Side-chain swaps in a nanobody directed at a Bacteroidota nucleotidyltransferase

The site on this Bacteroidota nucleotidyltransferase posed a mixed chemical problem: a binder had to cover aromatic and aliphatic side chains on helices while accommodating the charged and polar groups beside them. All structures and binding effects reported here were computed, and none was measured.

Target sequence: MELVERNRDQLIELCVNHKVGQLYIFGSALTNQFNESSDMDFLVQFGRIDLLEYFDNYMDFKEQLETLFGRSVDLIENQAIKNPIFRRVIDREKQLIYERKSA

Starting nanobody: QVQLVESGGGLVQAGGSLRLSCAASERSISDYVVGWFRQAPGKEREFVAAISWDGDSTDYADSVKGRFTISRDNNKNTISLQMNSLKPEDTAVYYCAAIRMGGDYDPGDPSLHWGQGTQVTVSS

This is the structural model for those sequences.
Amino acid sequence: MELVERNRDQLIELCVNHKVGQLYIFGSALTNQFNESSDMDFLVQFGRIDLLEYFDNYMDFKEQLETLFGRSVDLIENQAIKNPIFRRVIDREKQLIYERKSA
Amino acid sequence: QVQLVESGGGLVQAGGSLRLSCAASERSISDYVVGWFRQAPGKEREFVAAISWDGDSTDYADSVKGRFTISRDNNKNTISLQMNSLKPEDTAVYYCAAIRMGGDYDPGDPSLHWGQGTQVTVSS
């Protein structure tokens, strides 16, 4: 979480520019097992994105998160988690780091 | 983990046609948004076409609109790209990519997958 707080302003800008509705962090980044070689796991809920833009938006957001945090990122869509065991674990562990405000 | 294998590339004369196929294994392709990308030597990879996971929506780059058609075949677990009226500037390695939008999450299985690519060469 300190790594997120140090980069908060840039993270917000990336989320705004990539149509993010909510962004969560989970997995090892929230544990004392997190180290220099650890990936970061993000759970994302995008807002409305046209299909034409979807891949470029997804890939650019993932790449810019990797640049911002200096490590590999797995960017997981919220609806892709249907297994109830994993859903329950992730929902318990996840921490909200960005939420888009309604205008 | 899903694995993606492209096929159907080759050498064709300008004005000709090719049909590319992206075959998925280990998981249903219907759990993914699938796109085709291409990269010519010395250029950045560019978007070509995409199809939504339910198959109801498609989109194309302006440079290929009207000439290329993306389609889904659930029986073969494949996504195809029909390429007509090919031009020398279509010469590139073509890749399929998939982003998981459904199915079960599997720790250690990234959401984004790429195929190895298939070469398309359009001679003048």

Residues were numbered sequentially along each chain, without an antibody numbering scheme. At the start, the binder's framework, CDR1 and CDR2 lay against a target helix carrying Leu51, Leu52, Phe55 and Met59, while CDR3 extended to target Asp74, Glu77 and Phe86. Each trial was compared with the parent sequence, the best design up to that point.

The first trial put valine in place of binder Ala50 in CDR2 and serine in place of Asp109 in CDR3, and the predicted binding outlook was positive. Val50 lay against target Leu51 and Phe55, as alanine had, and Ser109 remained marginal to target Asp74. Binder Asp59 lost its contact with target Leu51 and its hydrogen bond to the Leu52 backbone. Fuller hydrophobic packing or reduced charge repulsion may have helped, but the swaps were not separated. Both were carried forward.

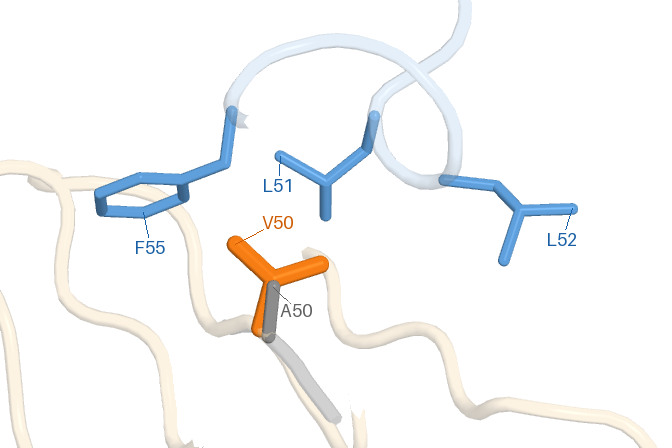
Valine in place of Ala50 near target Leu51, Leu52 and Phe55, with the old side chain gray, the new one orange and target residues blue. The close-ups each come from a single predicted structure, whose polar contacts are dashed; the text goes by what most predictions agree on, which may be fewer bonds.

With phenylalanine in place of binder Ala98 in CDR3, there was reason to expect much weaker binding. Alanine had grazed target Phe55, whereas the ring made no lasting target contact. Its bulk may have disturbed the base of the loop.

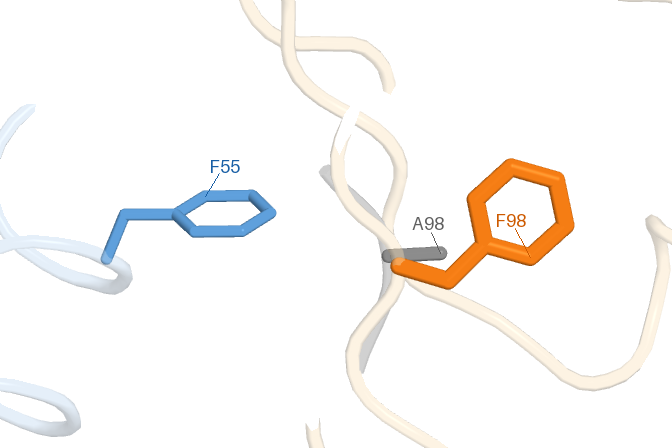
Phenylalanine in place of Ala98, with target Phe55.

Phenylalanine in place of binder Ser111 in CDR3 sharply lowered predicted affinity. Serine had hydrogen-bonded to target Asp74 through both backbone and side chain, and the variant could not be placed reliably. Loss of a small hydroxyl donor beside the carboxylate was a plausible cause.

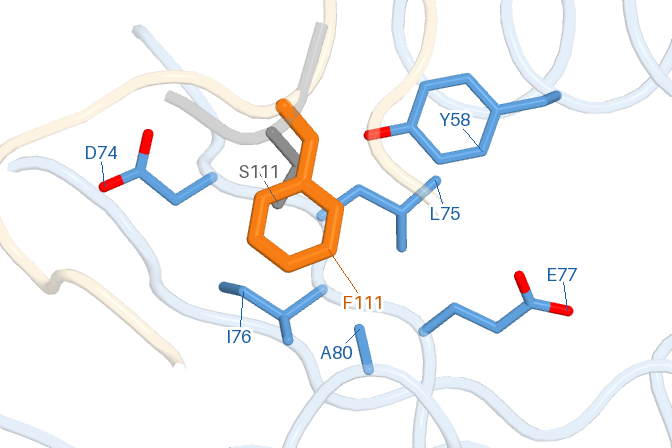
Phenylalanine in place of Ser111, with target Asp74, Leu75 and Ile76.

Leucine in place of binder Gly35 (CDR1), glutamine in place of Trp53 (CDR2) and serine in place of Asp104 (CDR3) were together a large predicted setback. The original residues had only skirted the target, at Phe55, at Gln79 and Lys82, and at Ala80 and Asn83, respectively. The variant's binding geometry was uncertain, and this trial could not single out a cause.

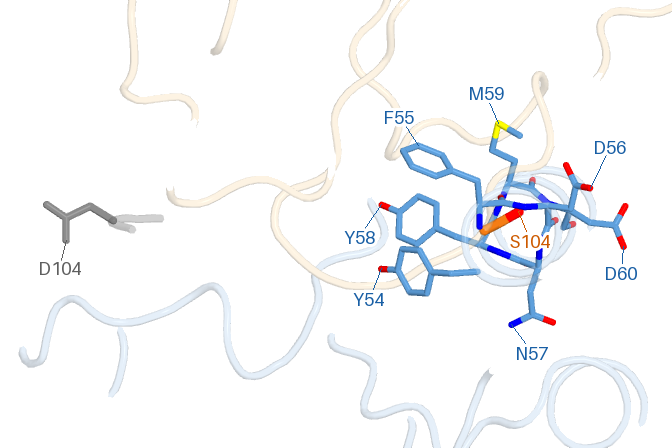
Serine in place of Asp104, with the variant laid onto the parent's pose and target Tyr54 through Asp60 drawn.

After leucine was put in place of binder Ile99 in CDR3, modelled binding was far worse than the parent's. Isoleucine had nestled against target Tyr54, Phe55 and Tyr58, while its isomer yielded no dependable complex. This aromatic cluster apparently required a particular shape as well as hydrophobicity.

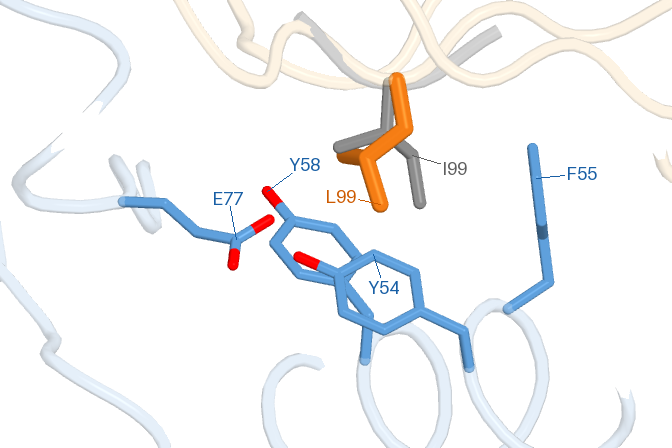
Leucine in place of Ile99, with target Tyr54, Phe55 and Tyr58.

For threonine in place of binder Met101 in CDR3, the computed outlook was favorable. Methionine had rested on target Glu77 and Gln79. Threonine hydrogen-bonded to Tyr54 and Glu77 and, through its backbone, to Gln79, while binder Tyr105 gained a backbone-to-backbone hydrogen bond with target Ala80. A compact, branched residue may have let the loop settle closer. The swap entered the parent sequence.

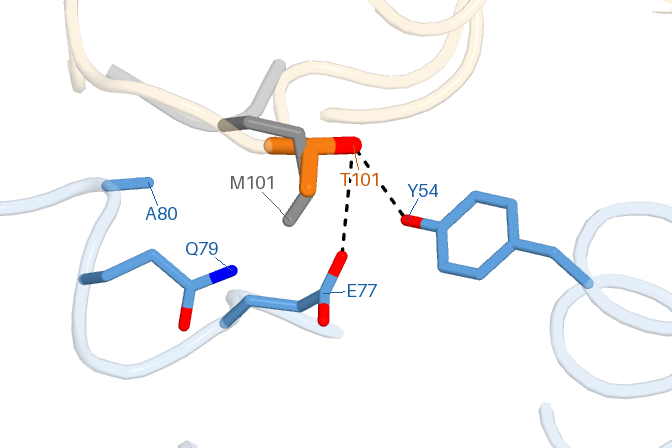
Threonine in place of Met101, with target Tyr54, Glu77, Gln79 and Ala80.

Isoleucine in place of binder Val34 in CDR1 was expected to weaken binding greatly. Both residues only brushed target Phe55. Binder Thr101 lost its hydrogen bond to target Tyr54, and binder Asp104 gained one to the target's Asn83 backbone. These shifts did not explain so large an effect.

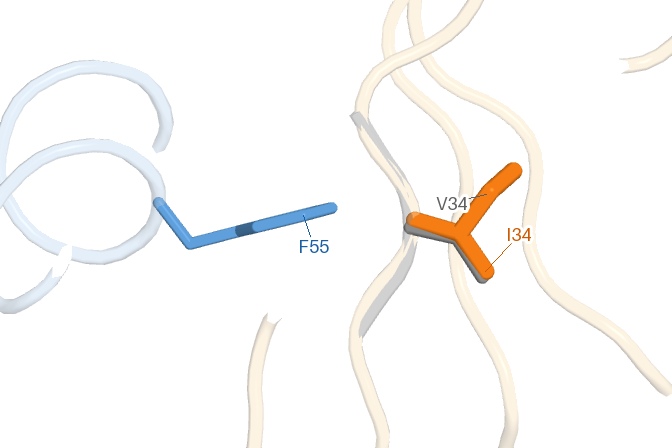
Isoleucine in place of Val34, with target Phe55.

Serine in place of binder Asp59 in CDR2, with threonine in place of Arg100 and isoleucine in place of Gly103 in CDR3, cut predicted affinity severely. Asp59 had lain against target Leu52, and the other two had been peripheral, near Ala80. No reliable complex emerged. Losing glycine's flexibility may have strained the loop, although that swap was not isolated.

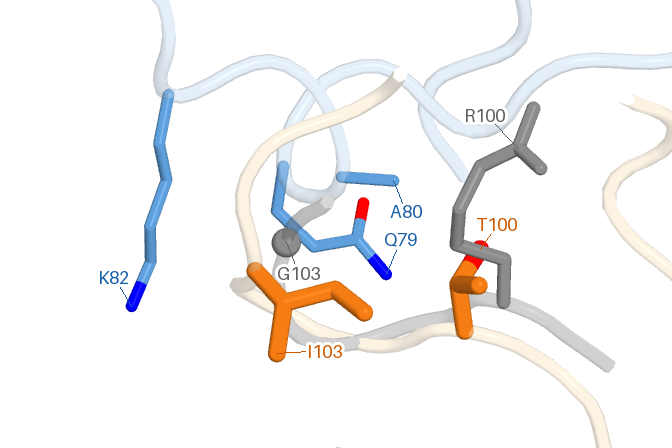
Isoleucine in place of Gly103 and threonine in place of Arg100, with target Gln79, Ala80 and Lys82.

Asparagine in place of each of the binder's Gly103, Pro107 and Ser109 was likely a major setback in the model. Pro107 had sat against target Phe86, whereas the other two scarcely reached the target. The variant's position was unresolved. Removing both a glycine and a proline could have reshaped CDR3.

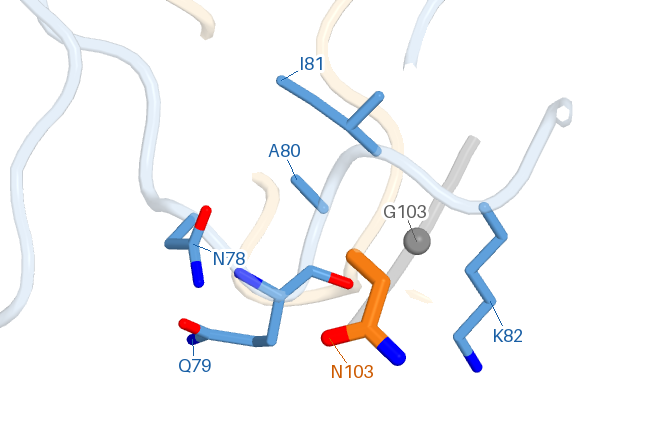
Asparagine in place of Gly103, with the variant laid onto the parent's pose and target Asn78 through Lys82 drawn.

With tyrosine in place of binder Asp59, asparagine in place of Thr101 and phenylalanine in place of Tyr105, predicted binding fell far below the parent's. Tyr59 reached target Leu51 as well as Leu52, but binder Ser52 lost contact with Leu51. Asn101 hydrogen-bonded only to target Gln79. Phe105 retained target Ile76 and Phe86 but lost Ile81, Ile90 and the backbone bond to Ala80. A loosened CDR3 plausibly outweighed the added contact, though no single swap could be blamed.

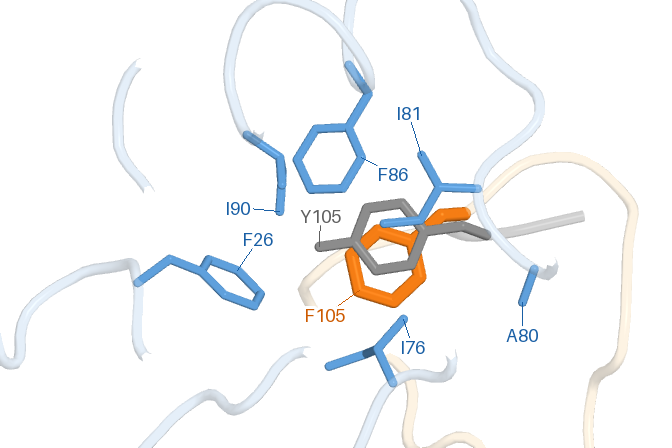
Phenylalanine in place of Tyr105, with target Ile76, Ala80, Ile81, Phe86 and Ile90.

For glutamine in place of binder Ile51 in CDR2 and phenylalanine in place of Ile99, the predicted outlook was strongly negative. Ile51 had hardly contacted target Leu51, whereas Ile99 had occupied the aromatic cluster. The complex could not be modelled with confidence, consistent with the earlier sensitivity at position 99, although glutamine may have contributed.

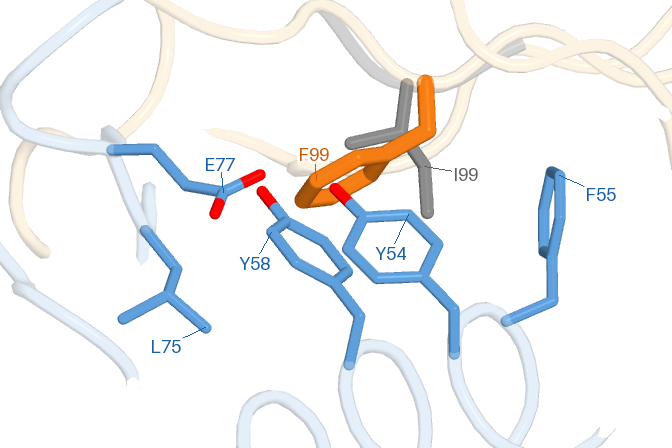
Phenylalanine in place of Ile99, with the variant laid onto the parent's pose and target Tyr54, Phe55 and Tyr58 drawn.

Methionine in place of binder Arg100 gave reason to expect weaker binding. It pressed against target Ala80, which arginine had only approached. However, binder Thr101 lost its hydrogen bonds to target Tyr54 and Gln79, and binder Tyr105 left target Ile90. The local gain apparently came at the neighbors' expense.

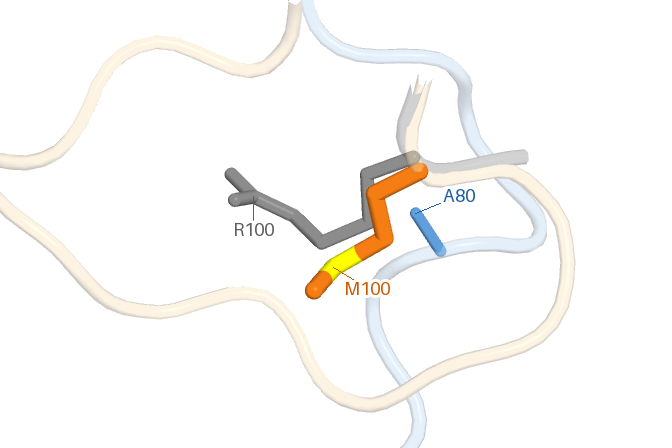
Methionine in place of Arg100, with target Ala80.

Aspartate in place of binder Gly102 in CDR3 lowered computed affinity. A salt bridge to target Lys82 replaced glycine's backbone hydrogen bond to that residue, and binder Thr101 touched target Tyr54 without hydrogen-bonding to it. The charge pair may not have repaid the cost of desolvation and reduced backbone freedom.

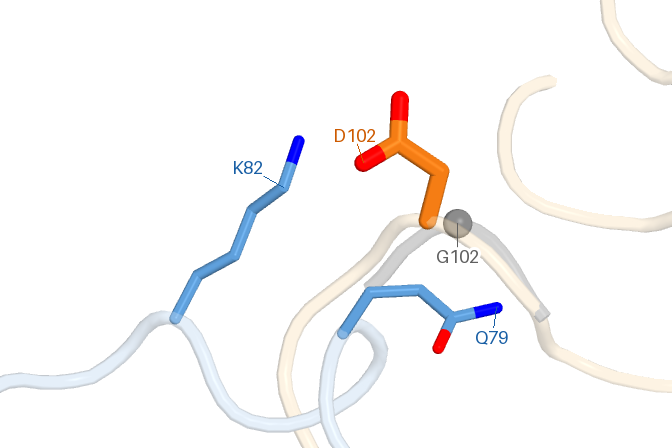
Aspartate in place of Gly102, with target Gln79 and Lys82.

Phenylalanine in place of binder Gly35 was a substantial predicted setback. Glycine had just met target Phe55, and the variant had no well-defined placement. The position probably left no room for a ring.

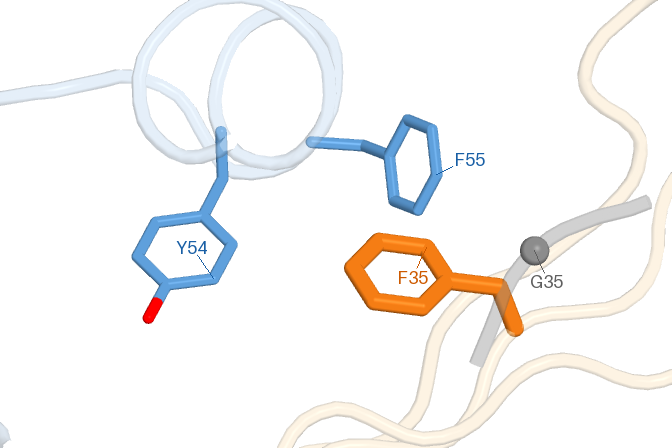
Phenylalanine in place of Gly35, with target Tyr54 and Phe55.

With threonine in place of binder Val33 in CDR1, modelled binding was better than the parent's. Threonine kept valine's branched shape and its contacts with target Tyr54 and Phe55, and binder Arg100 settled against target Ala80. No new hydrogen bond appeared, so the contacts explained little of the gain. The swap was retained.

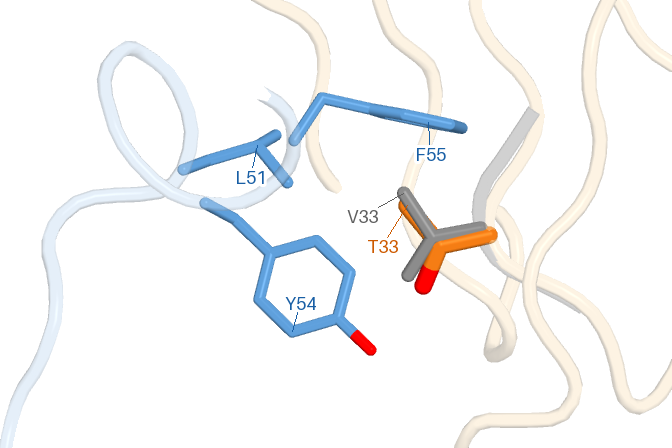
Threonine in place of Val33, with target Leu51, Tyr54 and Phe55.

For valine in place of binder Thr101 and isoleucine in place of Pro110 in CDR3, the computed outlook was very poor. Val101 gave up threonine's contacts with target Tyr54 and its bond to Gln79, instead resting on Glu77 and Gln79 and pairing its backbone with that of Ala80. Ile110, like proline, stayed marginal to target Asp74. Binder Tyr105 lost target Ile90, and binder Ser111 lost its side-chain bond to Asp74, suggesting a shifted loop.

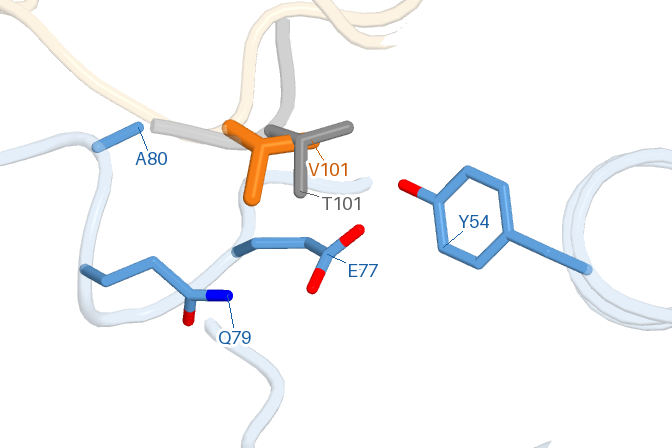
Valine in place of Thr101, with target Tyr54, Glu77, Gln79 and Ala80.

Proline in place of binder Ser111 was expected to make binding much weaker. Serine had hydrogen-bonded to target Asp74 and the Leu75 backbone, and the variant gave no trustworthy complex. Proline lacks both the hydroxyl and the backbone NH, which supported the inference that this position needed a donor.

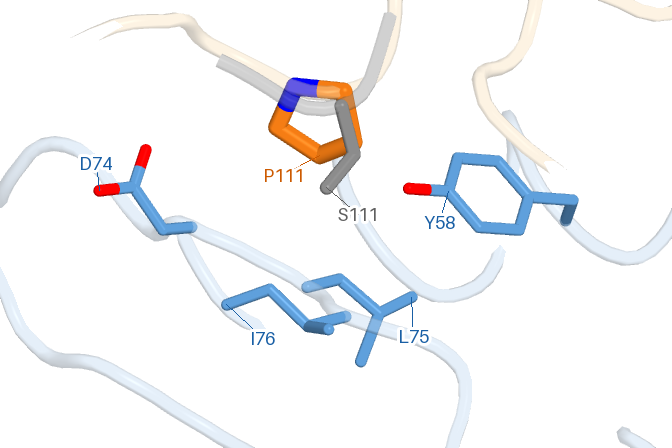
Proline in place of Ser111, with target Asp74, Leu75 and Ile76.

Threonine in place of binder Ser57 in CDR2, glycine in place of Asp59 and valine in place of Thr101 together raised predicted affinity. Thr57 leaned on target Leu51, which serine had only skimmed, while Gly59 largely withdrew from Leu52. Val101 lacked threonine's hydrogen bonds to target Tyr54 and Gln79 but lay against both and formed a backbone bond with Ala80. Valine was therefore tolerated here, which cast suspicion on the Pro110 swap that had accompanied it earlier. All three swaps were carried forward, with no individual credit assignable.

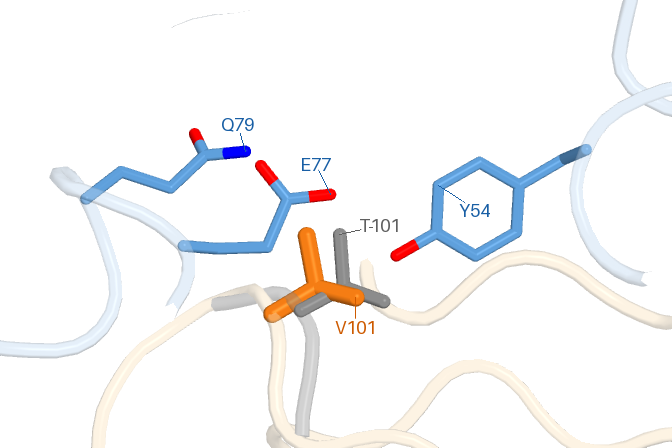
Valine in place of Thr101, with target Tyr54, Glu77 and Gln79.

After leucine alone was put in place of binder Gly35, predicted binding was far worse than the parent's. Glycine's slight contact with target Phe55 gave way to an undetermined binding geometry. As with phenylalanine, crowding was the likely reason.

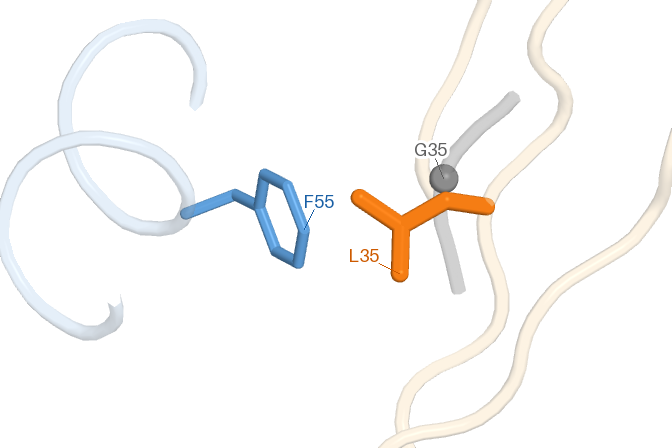
Leucine in place of Gly35, with target Phe55.

The best design carried Thr33, Val50, Thr57, Gly59, Val101 and Ser109. It was predicted to bind far better than the starting nanobody, through a confidently modelled interface.

Final nanobody: QVQLVESGGGLVQAGGSLRLSCAASERSISDYTVGWFRQAPGKEREFVAVISWDGDTTGYADSVKGRFTISRDNNKNTISLQMNSLKPEDTAVYYCAAIRVGGDYDPGSPSLHWGQGTQVTVSS

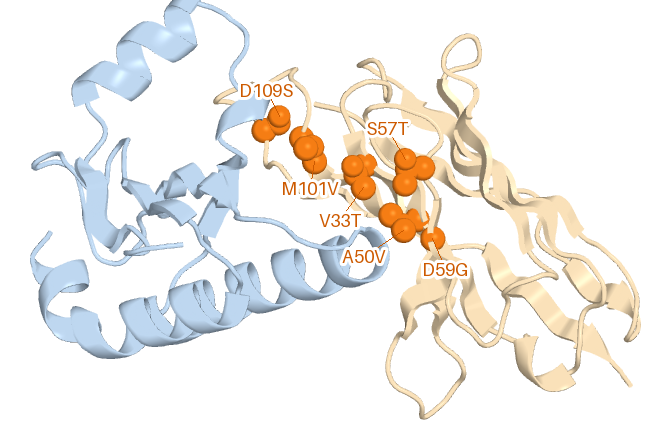
The final complex, with the target pale blue, the binder pale orange and side chains that differ from the start as orange spheres.

Overall, the predictions favored close, mostly hydrophobic coverage of the target helix. Binder Thr33, Phe37, Val50, Ala97 and Ile99 surrounded target Phe55, with isoleucine preferred at 99, where it also met Tyr54 and Tyr58. Binder Phe47 covered target Leu52, binder Ser52 and Thr57 adjoined Leu51, and binder Phe37 and Trp114 covered Met59. In CDR3, the predictions favored a compact branched residue at 101, tyrosine at 105 against target Ile76, Ile81, Phe86 and Ile90, and serine at 111 to hydrogen-bond with target Asp74 and Leu75. They disfavored added bulk at binder positions 34, 35 and 98, and new contacts at 100 or 102 that cost neighboring hydrogen bonds. Replacing binder Gly103, Tyr105, Pro107 or Pro110 also appeared risky, although those swaps were tested only in combinations.